The target was a DUF35 domain-containing protein from Actinomycetes.

Target sequence: MSAHEFTNTRDRPRLDRDSGRLVGTRCTECGAVSWPGRAVCYRCGQATMAISEFANRGRILSYTTVWVARPGLAPPYTLGQIQLDDDGPLVFGHIRELGDGTRVPVPVRMVVADTDDAVPPFWFEPA

Starting nanobody (VHH) sequence: QVQLQESGGGLVQAGGSLRLSCAASGNISSGRSMGWYRQAPGKEREFVAAINSFGRTGYADSVKGRFTISRDNAKNTVYLQMNSLKPEDTAVYYCASANSYYWGQGTQVTVSS

The predicted pose of the binder on its target:
Amino acid sequence: MSAHEFTNTRDRPRLDRDSGRLVGTRCTECGAVSWPGRAVCYRCGQATMAISEFANRGRILSYTTVWVARPGLAPPYTLGQIQLDDDGPLVFGHIRELGDGTRVPVPVRMVVADTDDAVPPFWFEPA
Amino acid sequence: QVQLQESGGGLVQAGGSLRLSCAASGNISSGRSMGWYRQAPGKEREFVAAINSFGRTGYADSVKGRFTISRDNAKNTVYLQMNSLKPEDTAVYYCASANSYYWGQGTQVTVSS
Repeated sequence: MSAHEFTNTRDRPRLDRDSGRLVGTRCTECGAVSWPGRAVCYRCGQATMAISEFANRGRILSYTTVWVARPGLAPPYTLGQIQLDDDGPLVFGHIRELGDGTRVPVPVRMVVADTDDAVPPFWFEPA
Repeated sequence: QVQLQESGGGLVQAGGSLRLSCAASGNISSGRSMGWYRQAPGKEREFVAAINSFGRTGYADSVKGRFTISRDNAKNTVYLQMNSLKPEDTAVYYCASANSYYWGQGTQVTVSS
């Protein structure tokens, strides 16, 4: 099973389109998680990070909407911090279908774009 | 699905006024921020104005004092009142909804001197 997302490099986020889940690393010694993945555990300092798939549900902890941005992805868009379930990582990602003034935390599900070259390739929506 | 439908564009002389409308449909919540963008030929799309569901507004410097964004939540519609129009305001105007990543097809505004 190959993850195909931003490319399979050490520094880049990974998304497994078949499972619909983010792929990063979890320390086999202390359980610390990272997305994007890391070779060395940031908590205990050992080279014990193993590849792990993460939950495709979680909660928004904070968010903001961008109306004016530099060239690139055309605004408006909403970004936030999402805590993935099952002791998953805290990820920064796009959020859709969220009403103004929605109180955090907000339960969400991950949605994967239909095409490999979409920007963003995934986002979160209220569950 | 969210759908956005702009209307109210047309040809107007410099100094004139137009009112654009953006009707939102589908399952869009009336609690969403809405905005207007414009794109002149050969230029990048630029921000014009935005309004959140609580009525707070923001404007591009180039239109402050001349344009007013407002909304009618009962009709799920956003308006852009454009006064003191200049030839530089000539563009296709697009409505956008925050958090839904949808755009309308746009409405042409042409300001003649």

All structures described here, and every gain, loss or lack of change, were computed rather than measured.

In round 1, the binder's CDR3 received Y101G, and predicted affinity fell. The mutation removed an aromatic side chain, but neither version could be placed reliably on the target, so contacts could not explain the loss.

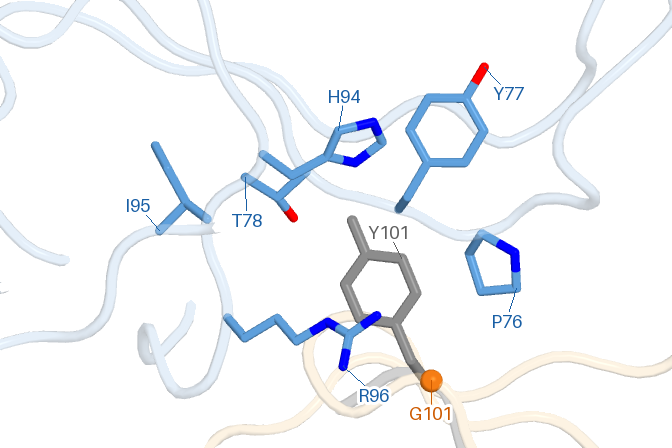
Binder mutation Y101G is shown with target P76, Y77 and R96, with the old side chain in gray, the new one in orange and target residues in blue. Each close-up shows one of several predicted models, with close polar atoms joined by dashes; only those that persist from model to model count as bonds in the text.

Round 2 tested A50H in CDR2, which left the ranking essentially unchanged. The binding mode was uncertain with either alanine or histidine, and the starting design remained the current lead.

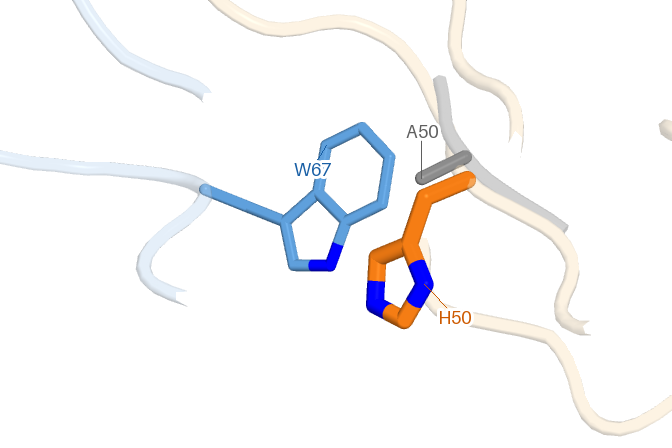
A50H is shown with target W67.

With A98R in CDR3, the round 3 variant ranked lower. A long, charged side chain replaced a small one, but there was again no dependable model of the complex to interpret.

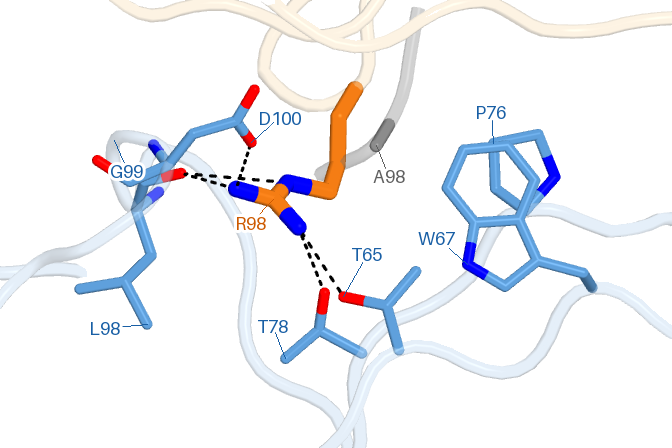
A98R is shown with target W67, P76 and D100.

Round 4 combined G31N+A98V+N99Q, and predicted affinity rose. A defined interface emerged. In CDR1, N31 lay against target G99 and formed a backbone-to-backbone hydrogen bond with target D100. In CDR3, V98 made a nonpolar contact with target P76, while Q99 rested on target E97, paired with its backbone, and hydrogen-bonded to target D100 and the L98 backbone. Glutamine's amide plausibly suited this polar loop, although no single mutation could be credited. The variant became the current lead.

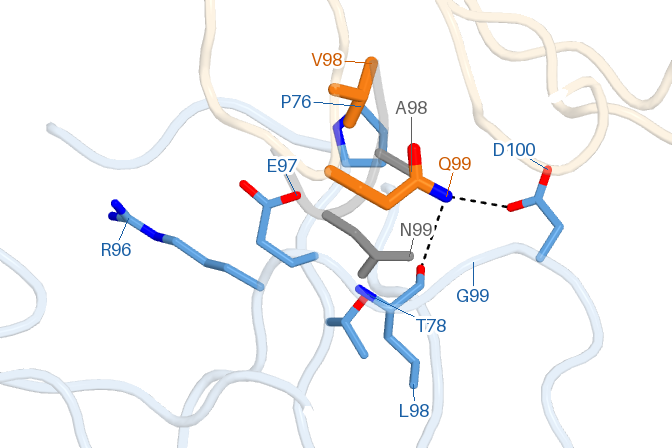
N99Q and A98V are shown with target P76, E97, L98 and D100.

S33T+N52M+S100T ranked higher in round 5. In CDR1, T33 kept serine's hydrogen bond to target D100 and added one from its backbone. In CDR2, N52 had only grazed that aspartate, whereas the longer, nonpolar M52 packed against both it and target W67. In CDR3, T100 exchanged a hydrogen bond with target E97 for packing. The gains apparently outweighed two further losses at E97, a salt bridge from binder R32 and packing from binder Q99. All three mutations were carried forward.

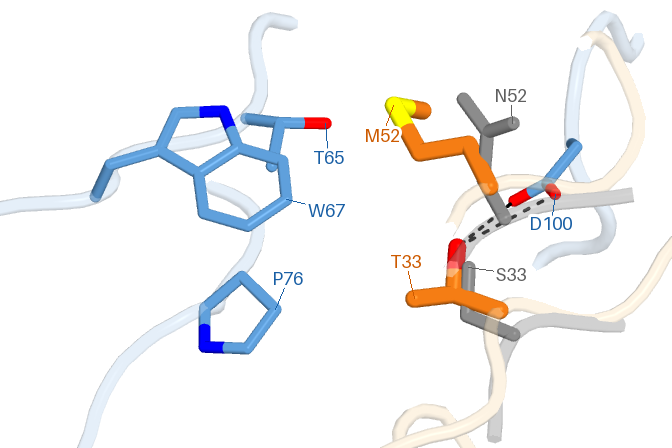
S33T and N52M are shown with target W67, P76 and D100.

In round 6, R32K+S53I+Y101F lowered predicted affinity sharply. In the current lead, R32 hydrogen-bonded to the backbone of target E97, S53 in CDR2 hydrogen-bonded to target D100, and Y101 lay against target R96. The variant had no reliable binding mode. Losing the serine hydroxyl beside an aspartate may have contributed, but the three effects could not be separated.

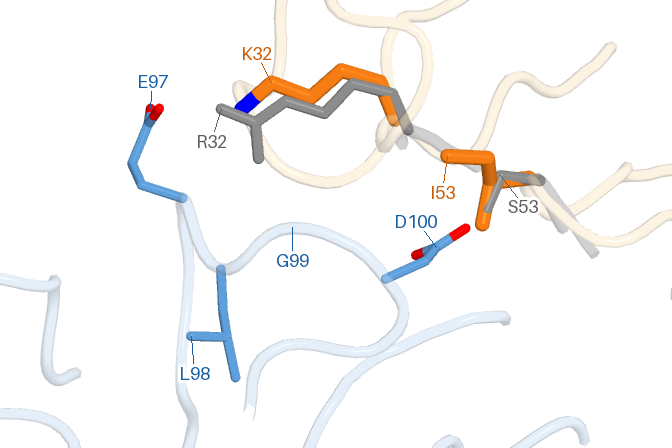
R32K and S53I are shown with target E97, L98, G99 and D100.

Y101W alone ranked lower in round 7. Tryptophan packed against target R96 just as tyrosine had, so the contacts did not account for the difference. Tyrosine was retained.

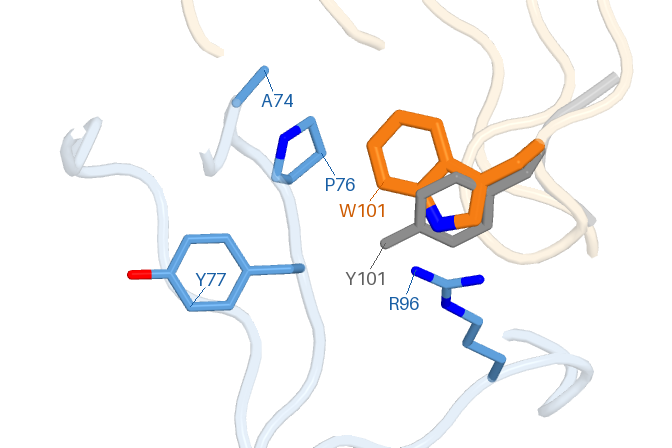
Y101W is shown with target A74, P76, Y77 and R96.

Round 8 introduced N31I+T100S+Y101T, and predicted affinity fell steeply. The replaced residues had engaged the target loop, N31 at G99 and D100, T100 at E97, and Y101 at R96. The variant could no longer be positioned with confidence. Serine at binder position 100 had supported a defined interface in round 4, which made the other two mutations likelier causes.

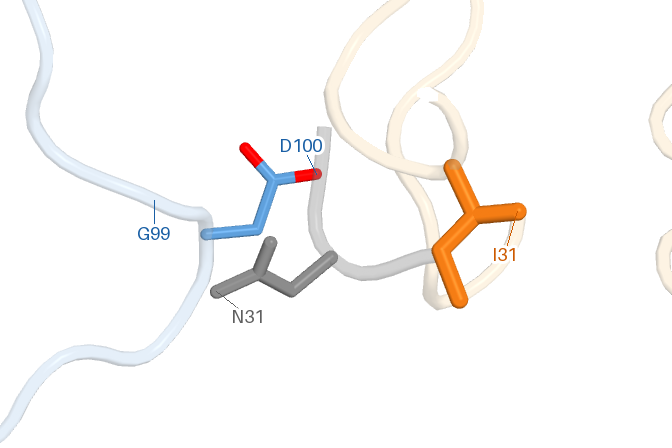
N31I is shown with target G99 and D100, with the variant superimposed on the earlier design's pose.

The round 9 variant, N31Y+A50F+R56Y, ranked far lower. Previously, binder N31 had met target G99 and D100, A50 had sat against target W67 and P76, and R56 in CDR2 had leaned on the same tryptophan. No trustworthy arrangement was found afterward. Three new aromatic rings may have crowded the interface, particularly where only alanine's methyl group had been.

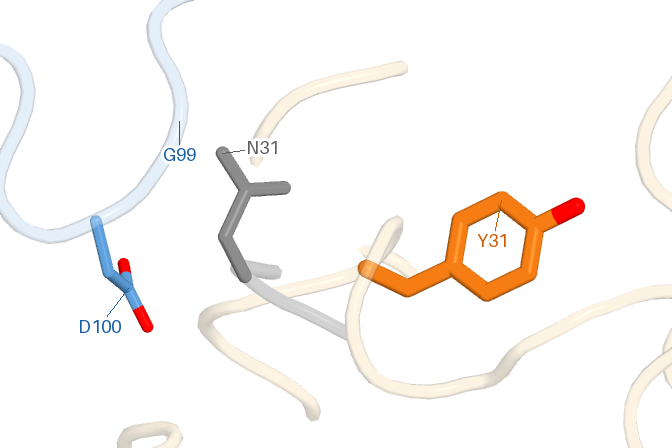
N31Y is shown with target G99 and D100, with the variant overlaid on the earlier design's pose.

In round 10, the single CDR2 mutation G58T caused a large fall in predicted affinity. Glycine had made only marginal contact with target W67, yet threonine left the binding mode unresolved. This suggested that the position needed glycine's small size or backbone freedom.

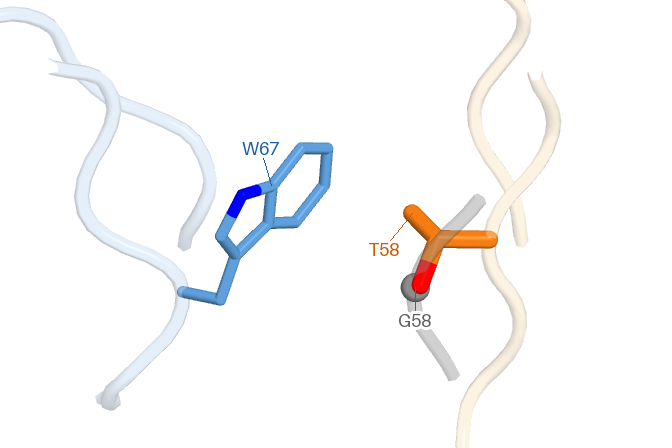
G58T is shown with target W67.

Round 11 tested R32F in CDR1, and predicted affinity rose. Arginine's hydrogen bond to the backbone of target E97 gave way to phenylalanine packing against target L98 and G99, while binder N31 lost its contact with G99. Glycine leaves the backbone exposed, and a flat ring probably covered this stretch better than a flexible, charged chain. The variant became the current lead.

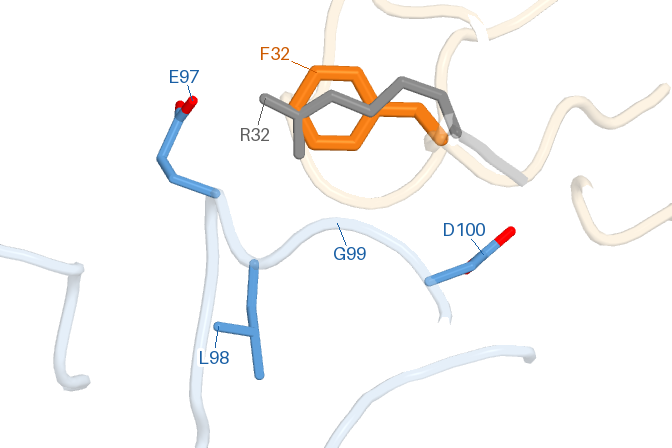
R32F is shown with target E97, L98, G99 and D100.

F54K+T57F+T100P ranked much lower in round 12. In CDR2, K54 still packed against target D100 and added a hydrogen bond from its backbone, while position 57 continued only to brush target W67. Binder P100 lost most of threonine's contact with target E97. Elsewhere, F32 lost its packing and N31 its backbone bond to the target. New contacts from binder N31, Q99 and Y101 to target G99, R96 and A74, respectively, evidently did not compensate. Proline may have distorted CDR3, but it was not tested alone.

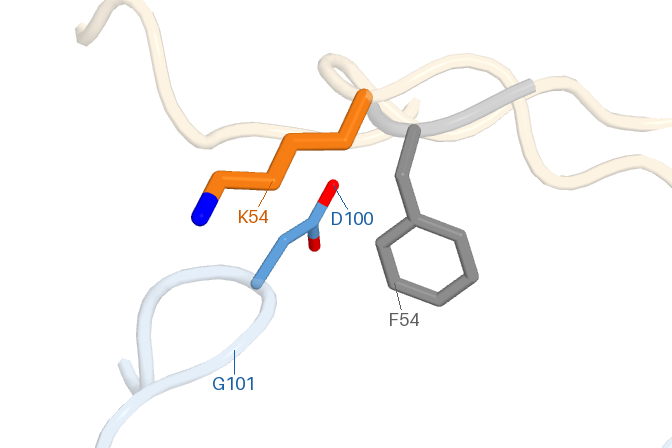
F54K is shown with target D100 and G101.

In round 13, F32T+S53Y+Q99R reduced predicted affinity greatly. Binder T32 gave up the ring's contacts with target L98 and G99 and scarcely reached D100. Binder Y53 kept the packing and backbone bond to that aspartate but lost serine's side-chain bond. Binder R99 gained a salt bridge with D100 and hydrogen bonds to target T65 and T78, while losing the bond to the L98 backbone. Adding a complementary charge was therefore not enough in this combination.

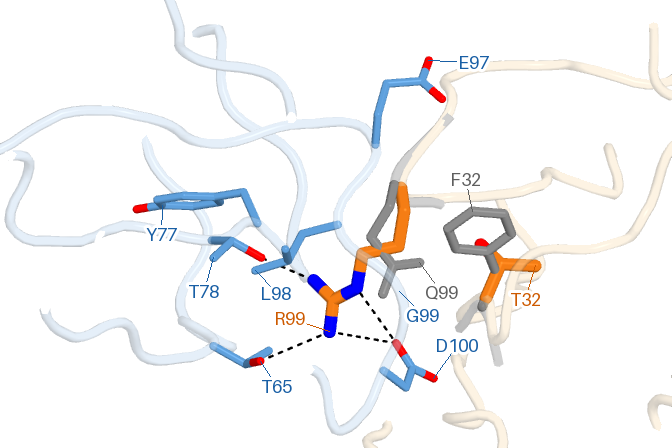
Q99R and F32T are shown with target T65, T78, L98, G99 and D100.

Round 14 tested G58Y, which ranked far lower. Whereas glycine had lightly touched target W67, tyrosine found no consistent partner. The binder shifted, and its M52 and R56 both lost contact with W67. Together with G58T, this suggested that a larger residue here was incompatible with the packing around the tryptophan.

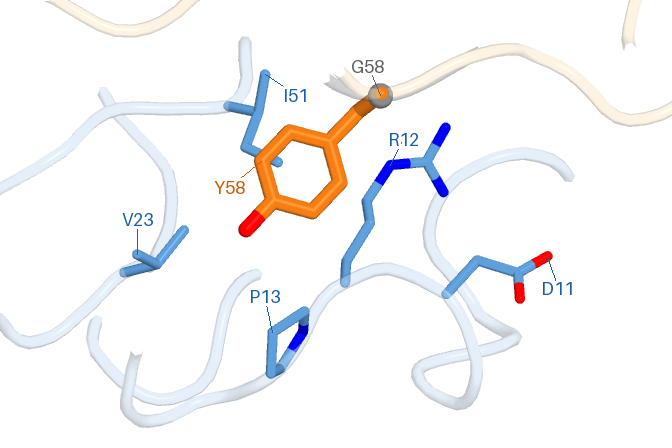
G58Y is shown with target D11, R12, P13, V23 and I51, with the old binder superimposed on the new pose.

With S53A+R56D+T100E in round 15, predicted affinity fell. Binder A53 kept its backbone bond and packing with target D100 but lacked the hydroxyl for the other hydrogen bond. Binder D56 lost arginine's contact with target W67, and E100 placed a negative charge near target E97, where threonine had packed. Each change was plausibly unfavorable, though their shares were unknown.

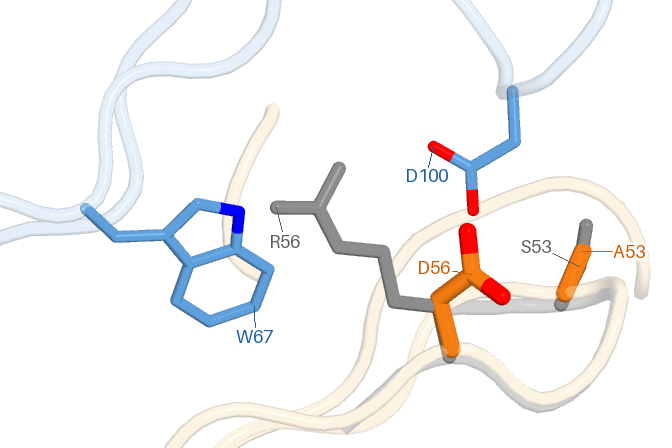
S53A and R56D are shown with target W67 and D100.

In round 16, T33I ranked much lower. Isoleucine packed against target P76, but threonine's backbone and side-chain hydrogen bonds to target D100 disappeared. Both residues are beta-branched, so the loss of the hydroxyl, perhaps with the added bulk, was the likely cause.

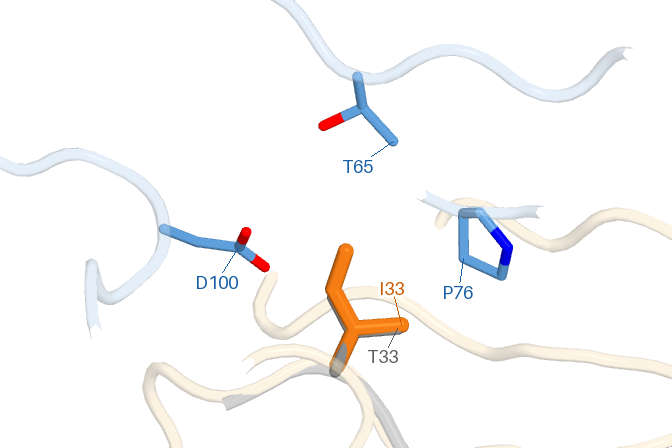
T33I is shown with target T65, P76 and D100.

The best design overall was the round 11 variant, carrying G31N+R32F+S33T+N52M+A98V+N99Q+S100T. It ranked far higher than the starting nanobody, and its interface was predicted with confidence.

Final sequence: QVQLQESGGGLVQAGGSLRLSCAASGNISSNFTMGWYRQAPGKEREFVAAIMSFGRTGYADSVKGRFTISRDNAKNTVYLQMNSLKPEDTAVYYCASVQTYYWGQGTQVTVSS

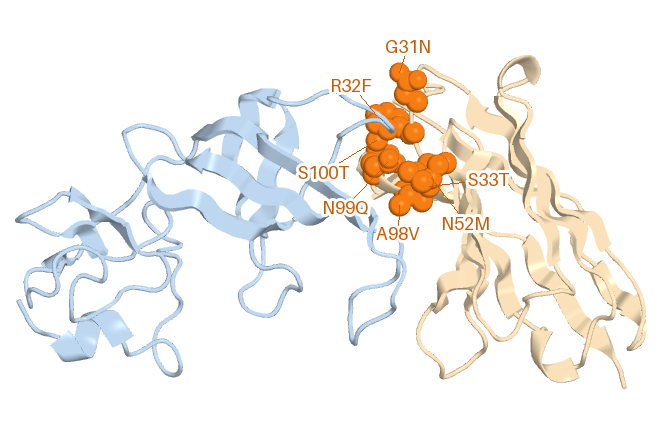
The whole final complex is shown with the target in pale blue, the binder in pale orange and side chains that differ from the start as orange spheres.

The predictions favored a binder that engaged two target regions. The first was the loop from R96 to D100, whose aspartate was surrounded by neutral hydrogen-bond donors: small hydroxyl residues at binder positions 33 and 53, and glutamine at 99. Binder N31 and Q99 paired with the loop's backbone. Packing came from an aromatic ring at binder 32 over target L98 and G99, and from binder F54, T100 and Y101 against target D100, E97 and R96, respectively.

The second region was the nonpolar patch of target W67, A74, P75 and P76. It was met by framework aromatics Y37 and F47, small A50, hydrophobic M52 and V98, and the long side chain of R56, with glycine retained at binder 58.

The clearest changes to avoid were larger residues at binder 58, a nonpolar replacement for T33, and tryptophan or glycine at 101. On the weaker evidence of combined mutations, the predictions also disfavored losing serine at 53, bulky residues at 31, phenylalanine at 50, proline at 100, and acidic residues at 56 or 100.